Mutating a nanobody against an ECF-like sigma-70 domain protein

The target is the RNA polymerase sigma-70 ECF-like HTH domain-containing protein from Eubacteriales.

Target sequence: MNDALNTKILLTLYKRIPEEIRRNEKKVLKIASRSFYGYGAAETMKTYEKIIDMNDEKIRLINLKLLIDKAFNLLVSEDMRVIIMRFIKGLTFQEMADELDVSIRQVFRLYDTAITSFTTQLEYLKFPQEKIAAEFGDLMIYKETCFRLSNEYGVMD

Starting nanobody, numbered sequentially: QVQLQESGGGLVQAGDSLRLSCTTSGSSLSRYTMGWFRQAPGEEREFGASINIRGSTIYADSVKGRFTISRDNAKNTVYLQMNSLKAEDTAVYYCAAVITVNRILGTTEEYWGQGTQVTVSS

Co-folded model of the target and the binder:
């Protein structure tokens, strides 16, 4: 059973969200600058529709970051520390074991507990796994993150 | 150790089809999740499509319905069939592979090809 896959995706992509927003803003400016050159009505409408879609994507990225931030603020400090080490600092489990001065087996147990706790906070915030996928699953960084994690969790798919 | 090699790129007209191939000589790709990414001029590299070890696929919205990723493990090759090509599909296309090398340590390895140019003219 892999009821935490979307949680792991969100935690993995979290630190990339600000960069993705900046990337979106840069693309919008590039597209908007082209519209100043007076292309035909059909081309102008396609441009406006694309800008609207990209602004919607930006809002969804902002809302996603806010959701994750709220869930972080609800964690007990031990779980938050584990998540920060793994997903923000990018430590391997061995590096976490070294820093915490515990066995690798204990790190895996702490990781599972932290993931479960974070998933519980998402559910408290009214984002169970299926709603997360429905709301954010078509975002580019979500799909890319699925690629990066798919082999790590391939047995669980 | 895994050196991915893309092929099949080129110059085509809008509406045309192309098939990209990705392979390696020395290692089996059957245990890898494989993907195609692309980088348009002046843009960041972006996800196009992926296929996991069980054959399940994911596509970017911009290519869904037009592109098909597939794998042939017997030939150790991953393909990207690109139909109904548009000028906005012009990019360097990169093959990528991901494998978990140690589940307990949580380590993965990512490998990338050097890219193949696809240019779609109107």
């Amino acid at each position: 059973m892999n009821d935490a896959l979307n949680t792991k995706i969100l935690l993995t992509l979290y630190k990339r969200i600000p960069e993705e927003i900046r990337r979106n803003e840069k693309k919008v400016l590039k597209i908007a600058s082209r519209s100043f050159y007076g292309y035909g009505a059909a081309e102008t409408m396609k441009t406006y529709e694309k800008i609207i879609d990209m602004n919607d994507e930006k809002i969804r990225l902002i809302n996603l970051k806010l959701l994750i931030d709220k869930a972080f603020n609800l964690l007990v400090s031990e779980d938050m520390r584990v998540i920060i080490m793994r997903f923000i600092k990018g430590l391997t489990f061995q590096e976490m074991a070294d820093e915490l001065d515990v066995s690798i087996r204990q790190v895996f147990r702490l990781y599972d507990t932290a993931i479960t706790s974070f998933t519980t906070q998402l559910e408290y915030l009214k984002f169970p796994q299926e709603k997360i996928a429905a709301e954010f699953g078509d975002l580019m960084i979500y799909k890319e993150t699925c690629f990066r994690l798919s082999n790590e969790y391939g047995v669980m798919d | 150790q895994v050196q991915l090699q893309e092929s099949g790129g080129g110059l085509v007209q809008a509406g045309d089809s192309l098939r990209l191939s990705c392979t390696t000589s020395g290692s089996s790709l059957s245990r890898y999740t494989m993907g195609w990414f692309r980088q348009a001029p002046g843009e960041e590299r972006e996800f196009g499509a992926s296929i996991n070890i069980r054959g399940s696929t994911i596509y970017a919205d911009s290519v869904k319905g037009r592109f098909t990723i597939s794998r042939d493990n017997a030939k150790n090759t991953v393909y990207l069939q690109m139909n109904s090509l548009k000028a906005e599909d012009t990019a360097v296309y990169y093959c990528a592979a991901v494998i978990t090398v140690n589940r307990i340590l949580g380590t993965t390895e990512e490998y990338w090809g050097q890219g193949t140019q696809v240019t779609v003219s109107s």

All structures and binding outcomes here are computed predictions, and none has been measured.

What happens when the starting nanobody, the first template, receives R54G/R103G in CDR2 and CDR3?

Result: The pair is predicted to be strongly deleterious. Binder R103 lay against target V155, while R54 only grazed target G154 and D157. With two glycines, no reliable binding mode emerges. Lost packing or floppier loops could be responsible, and the two mutations cannot be judged separately.

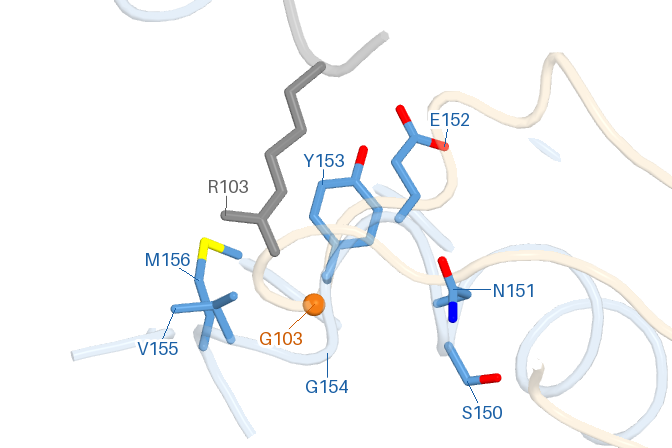
R103G laid onto the template's pose near target E152 to V155, with the old side chain gray, the new one orange and target residues blue. Throughout, dashed lines are the polar contacts of just the one model drawn; the description keeps to bonds found in a majority of the models.

How does R31S/T33S in CDR1 fare?

Result: It is expected to enhance affinity and becomes the template. Binder position 31 hydrogen-bonds to target N151 through its backbone, which either side chain allows. S33 keeps threonine's contact with target F147 and adds hydrogen bonds to target S150 and the N151 backbone. Shedding a methyl group may let the hydroxyl settle better, though neither mutation is tested alone.

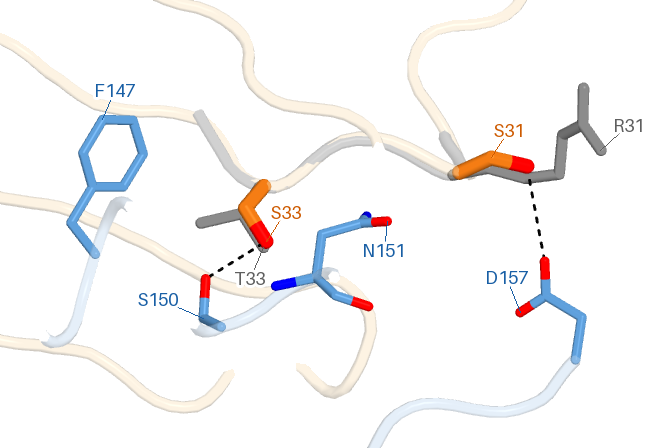
R31S/T33S beside target F147, S150 and N151.

What about R54M/V98Q, in CDR2 and CDR3?

Result: This mutant is expected to hurt. Binder M54 reaches target V155, where arginine had no lasting contact. Q98 keeps valine's contact with target F147, and also lies against target R148 and hydrogen-bonds to its backbone. Elsewhere, binder I104 meets target F108, but S33 loses its bond to N151. A polar amide may suit the aromatic ring less well than valine, although M54 could also be at fault.

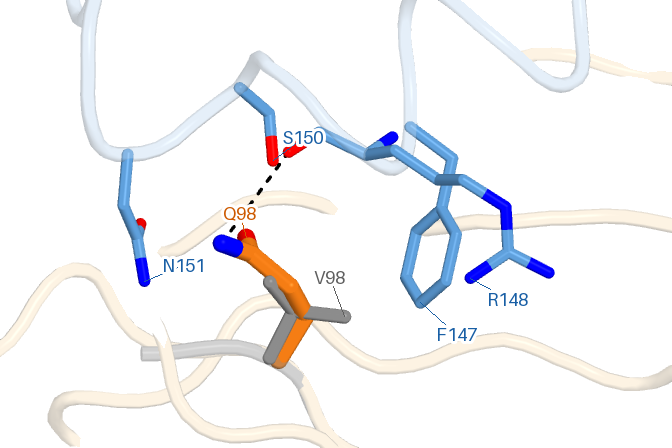
V98Q beside target F147 and R148.

How does the complex respond to S50I in CDR2?

Result: The mutation is predicted to be severely damaging. Binder S50 rests against target F147, and with isoleucine the model finds no dependable pose. A hydrophobic side chain normally suits a phenyl ring, so the likely problem is lack of room.

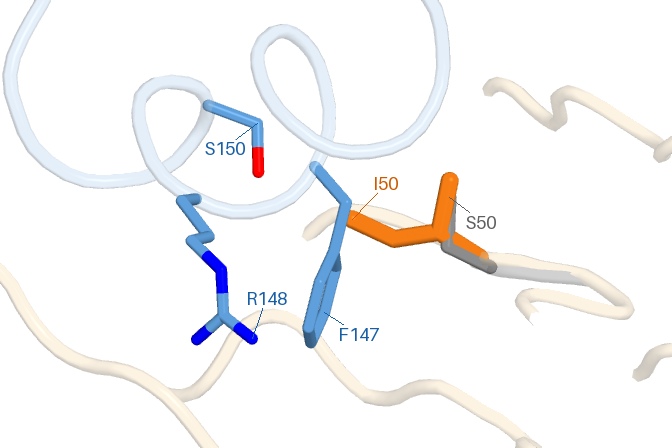
S50I laid onto the template's pose beside target F147, R148 and S150.

What follows from S31R/S50T, in CDR1 and CDR2?

Result: The combination is expected to reduce affinity. Binder R31 keeps the backbone bond to target N151, and T50 still touches target F147. Binder E46 replaces E44 in a salt bridge with target R23, I99 and I104 gain packing, and S33 loses its bond to N151. Threonine's extra methyl may crowd the site, but the returning arginine could share the blame.

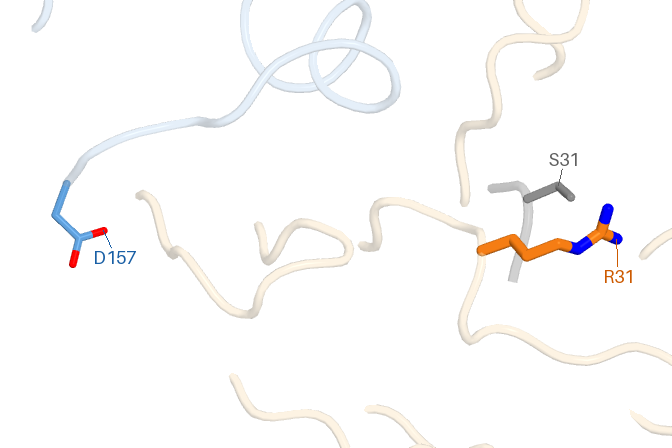
S31R near target D157.

What is the effect of two CDR2 tyrosines, S50Y/R54Y?

Result: They are predicted to be highly deleterious, leaving no credible complex. Binder R54 had no regular partner, whereas S50 sat against target F147. A bulky ring at 50 plausibly overfills that space, though Y54 may contribute.

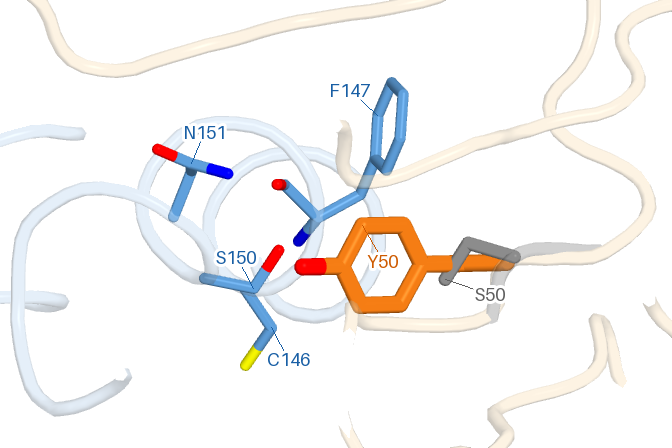
S50Y laid onto the template's pose beside target C146, F147 and S150.

What does S50G do?

Result: It is expected to hurt badly. The binder loses serine's contact with target F147, and no reliable pose remains. Crowding cannot explain this, so the position seems to need a small side chain, perhaps to fill the space or to steady the strand.

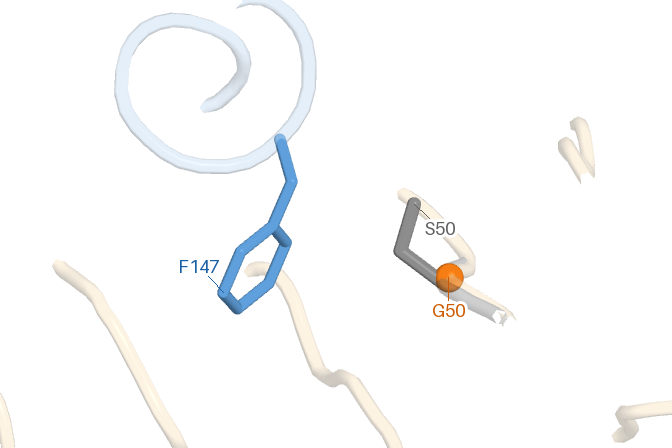
S50G laid onto the template's pose beside target F147.

In CDR3, what comes of T107R?

Result: The mutation is predicted to be beneficial and is carried forward. Binder T107 only brushed target T92, and arginine finds no lasting partner in this model. Binder I104 gains contact with target F108 while S33 loses its bond to N151. Both shifts also occurred in poorer mutants, so the contacts do not explain the gain.

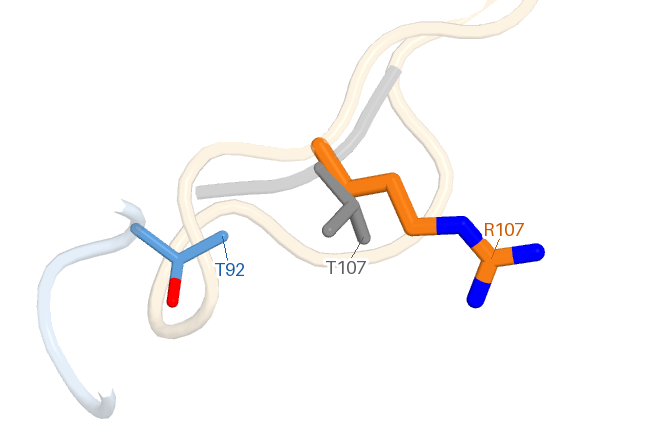
T107R near target T92.

How does V101P, in the same loop, turn out?

Result: It is expected to help, and this mutant becomes the template. Neither valine nor proline holds a contact with the target. However, binder R107 now rests on target T92 and forms a salt bridge with target E95. Proline restricts the backbone and may favor a loop shape that presents its neighbors well.

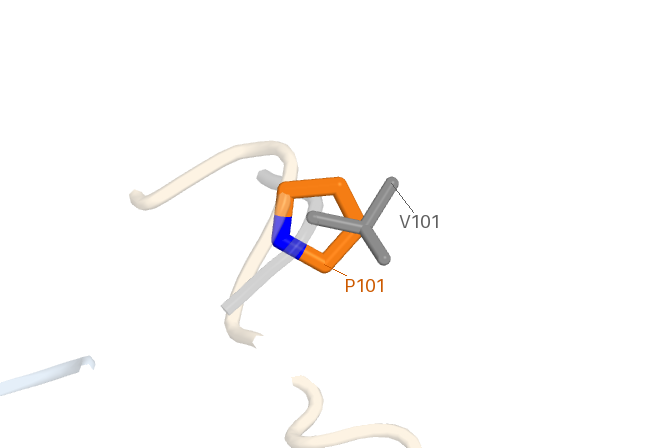
V101P, with no target residue close enough to be drawn.

What about T57Q in CDR2?

Result: The prediction is neutral, so the template stays. Neither side chain engages the target consistently, which probably leaves this binder position free to swap one polar residue for another.

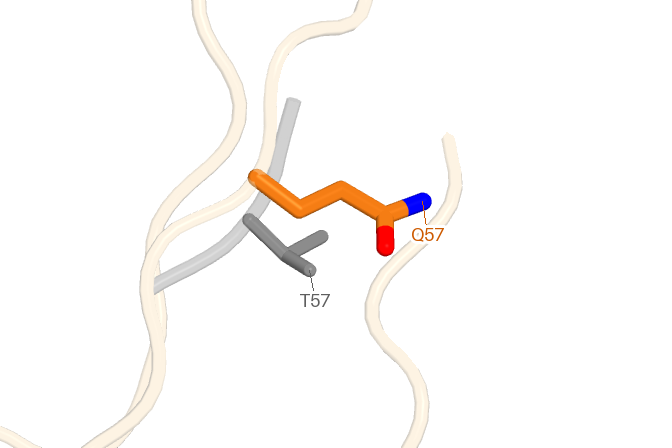
T57Q, with no target residue near enough to be shown.

What happens with L105I in CDR3?

Result: It is predicted to be tolerated, without gain, and is not kept. Binder leucine lies against target T92, and isoleucine against target Q94 instead. One surface contact appears to stand in for the other.

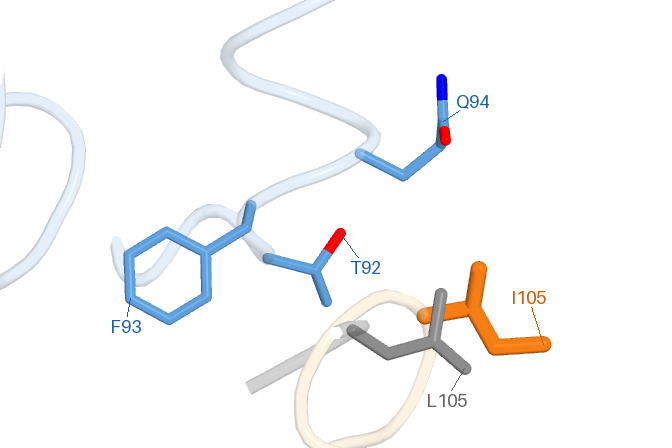
L105I beside target T92, F93 and Q94.

How does G35A in CDR1 compare with the template?

Result: Affinity is expected to stay about the same. Binder G35 scarcely reaches target F147, while alanine's methyl makes proper contact. There seems to be room for it, but it brings no advantage and glycine stays.

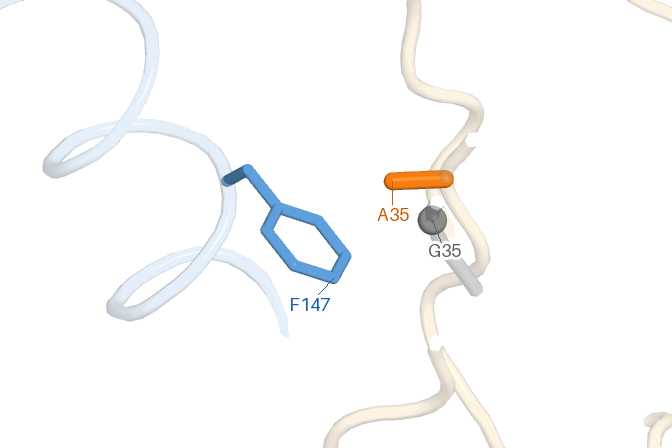
G35A beside target F147.

What does the CDR3 mutation L105K bring?

Result: It is predicted to be neutral and is set aside. Like isoleucine, the binder's lysine trades target T92 for Q94. That both hydrophobic and charged side chains serve suggests a partly exposed position.

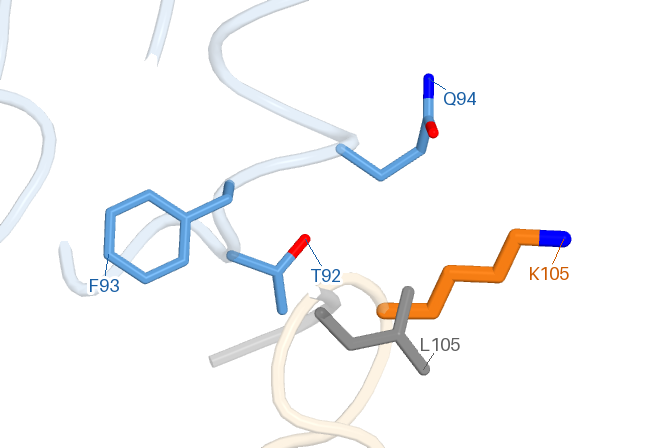
L105K beside target T92, F93 and Q94.

What is the outcome of I104L/R107T in CDR3?

Result: The pair is expected neither to help nor to hurt, and the template is retained. Binder L104 keeps the contact with target F108 but loses the one with the target's own I104. T107 gives up the salt bridge to target E95 and only skims T92. That bridge therefore looks dispensable, at least with P101 and L104 present.

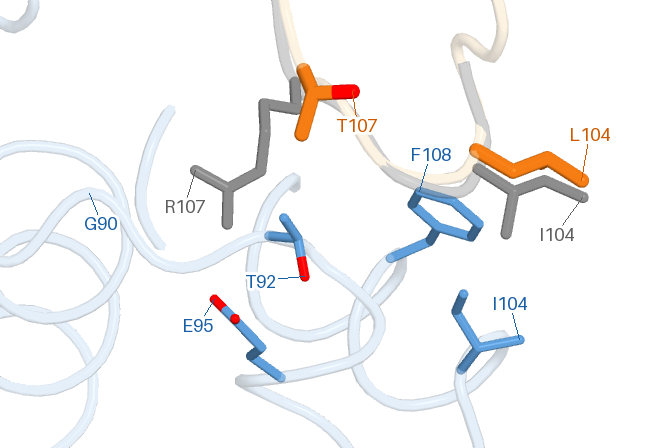
I104L/R107T near target T92, E95, I104 and F108.

How do V98F/R103N, both in CDR3, affect the design?

Result: Together they are expected to reduce affinity sharply. Binder V98 fitted against target F147 and R148, and R103 against target E152, but the mutant has no convincing pose. Phenylalanine may be too large for valine's place, or asparagine too short to replace arginine. Both mutants lacking R103 do very poorly, but each carries a second mutation.

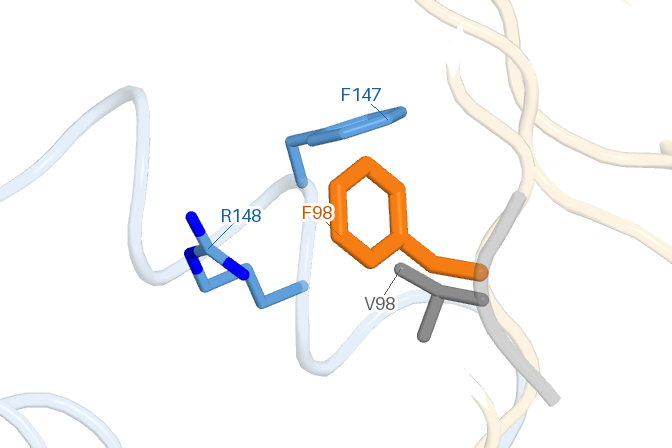
V98F laid onto the template's pose beside target F147 and R148.

What about S31T/Y32L in CDR1?

Result: These mutations are predicted to be tolerated but no better, and are not adopted. Binder T31 preserves the backbone bond to target N151, and L32 only grazes that residue, as tyrosine did. Neither side chain seems to supply much of the interface.

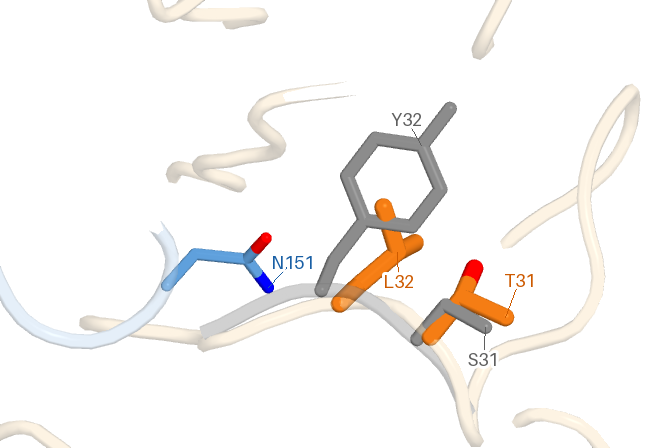
S31T/Y32L beside target N151.

What does G35D in CDR1 do?

Result: It is predicted to be very damaging. Where glycine hardly touched target F147, binder D35 forms a salt bridge with target R148, and the nanobody shifts. Binder N52 and I58 meet F147, and I58 also reaches target M140. Meanwhile S31 loses its bond to N151, and S33 loses both F147 and S150. Since alanine fits here, aspartate's charge or greater size probably forces the move, at a cost the salt bridge does not repay.

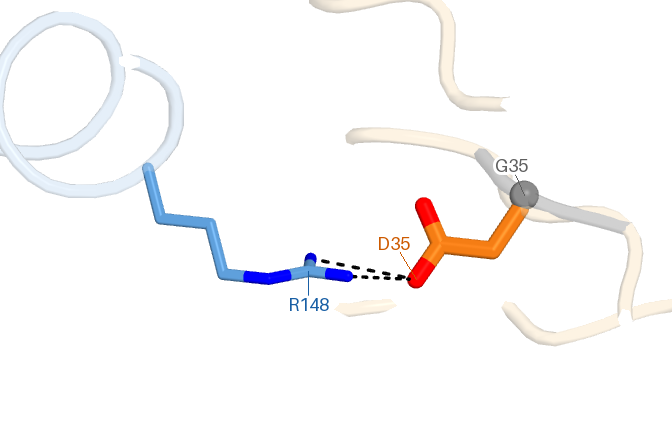
G35D beside target R148, with the old binder laid onto the new pose.

The best design carries R31S/T33S/V101P/T107R and is predicted to be far better than the starting nanobody.

Final sequence: QVQLQESGGGLVQAGDSLRLSCTTSGSSLSSYSMGWFRQAPGEEREFGASINIRGSTIYADSVKGRFTISRDNAKNTVYLQMNSLKAEDTAVYYCAAVITPNRILGRTEEYWGQGTQVTVSS

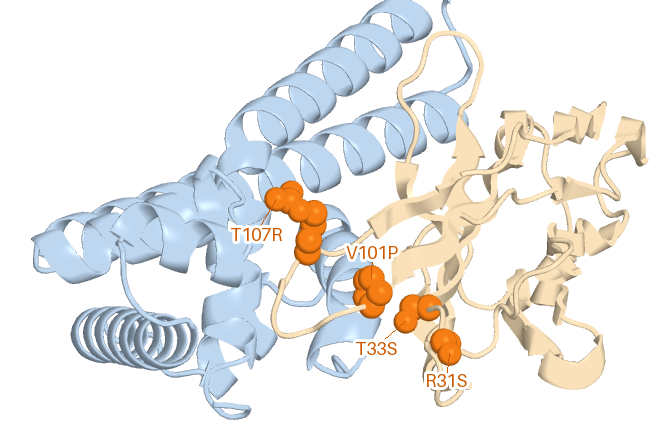
The final complex, with the target pale blue, the binder pale orange and the side chains that differ from the start as orange spheres.

The predictions favor a close fit around target F147 and its helix. Binder F37, F47, A96 and V98 give that ring hydrophobic company, with F47 also covering target M140, K143 and E144. Small residues complete the site: serine at 33, which bonds to target S150, serine at 50, and glycine or alanine at 35. The binder backbone bonds to target N151 through positions 31 and 100, and to K143 through 59.

Around this center, acidic binder residues meet basic target residues: E43 with K30, E44 with R23 and K26, E46 with K27, D61 with K143, and E110 with R148. These were not mutated, so their individual worth is unknown. In CDR3, the models favor proline at 101 and accept isoleucine or leucine at 104 against target F108. Arginine at 107 helps when introduced but later appears replaceable, and positions 32, 57 and 105 accept the substitutions tried.

The predictions argue against enlarging or removing the side chain of binder S50 and against aspartate at 35. Less firmly, since they changed only in pairs, they favor keeping R54, V98 and R103. A new hydrogen bond or salt bridge is not expected to pay if it disturbs the fit around target F147.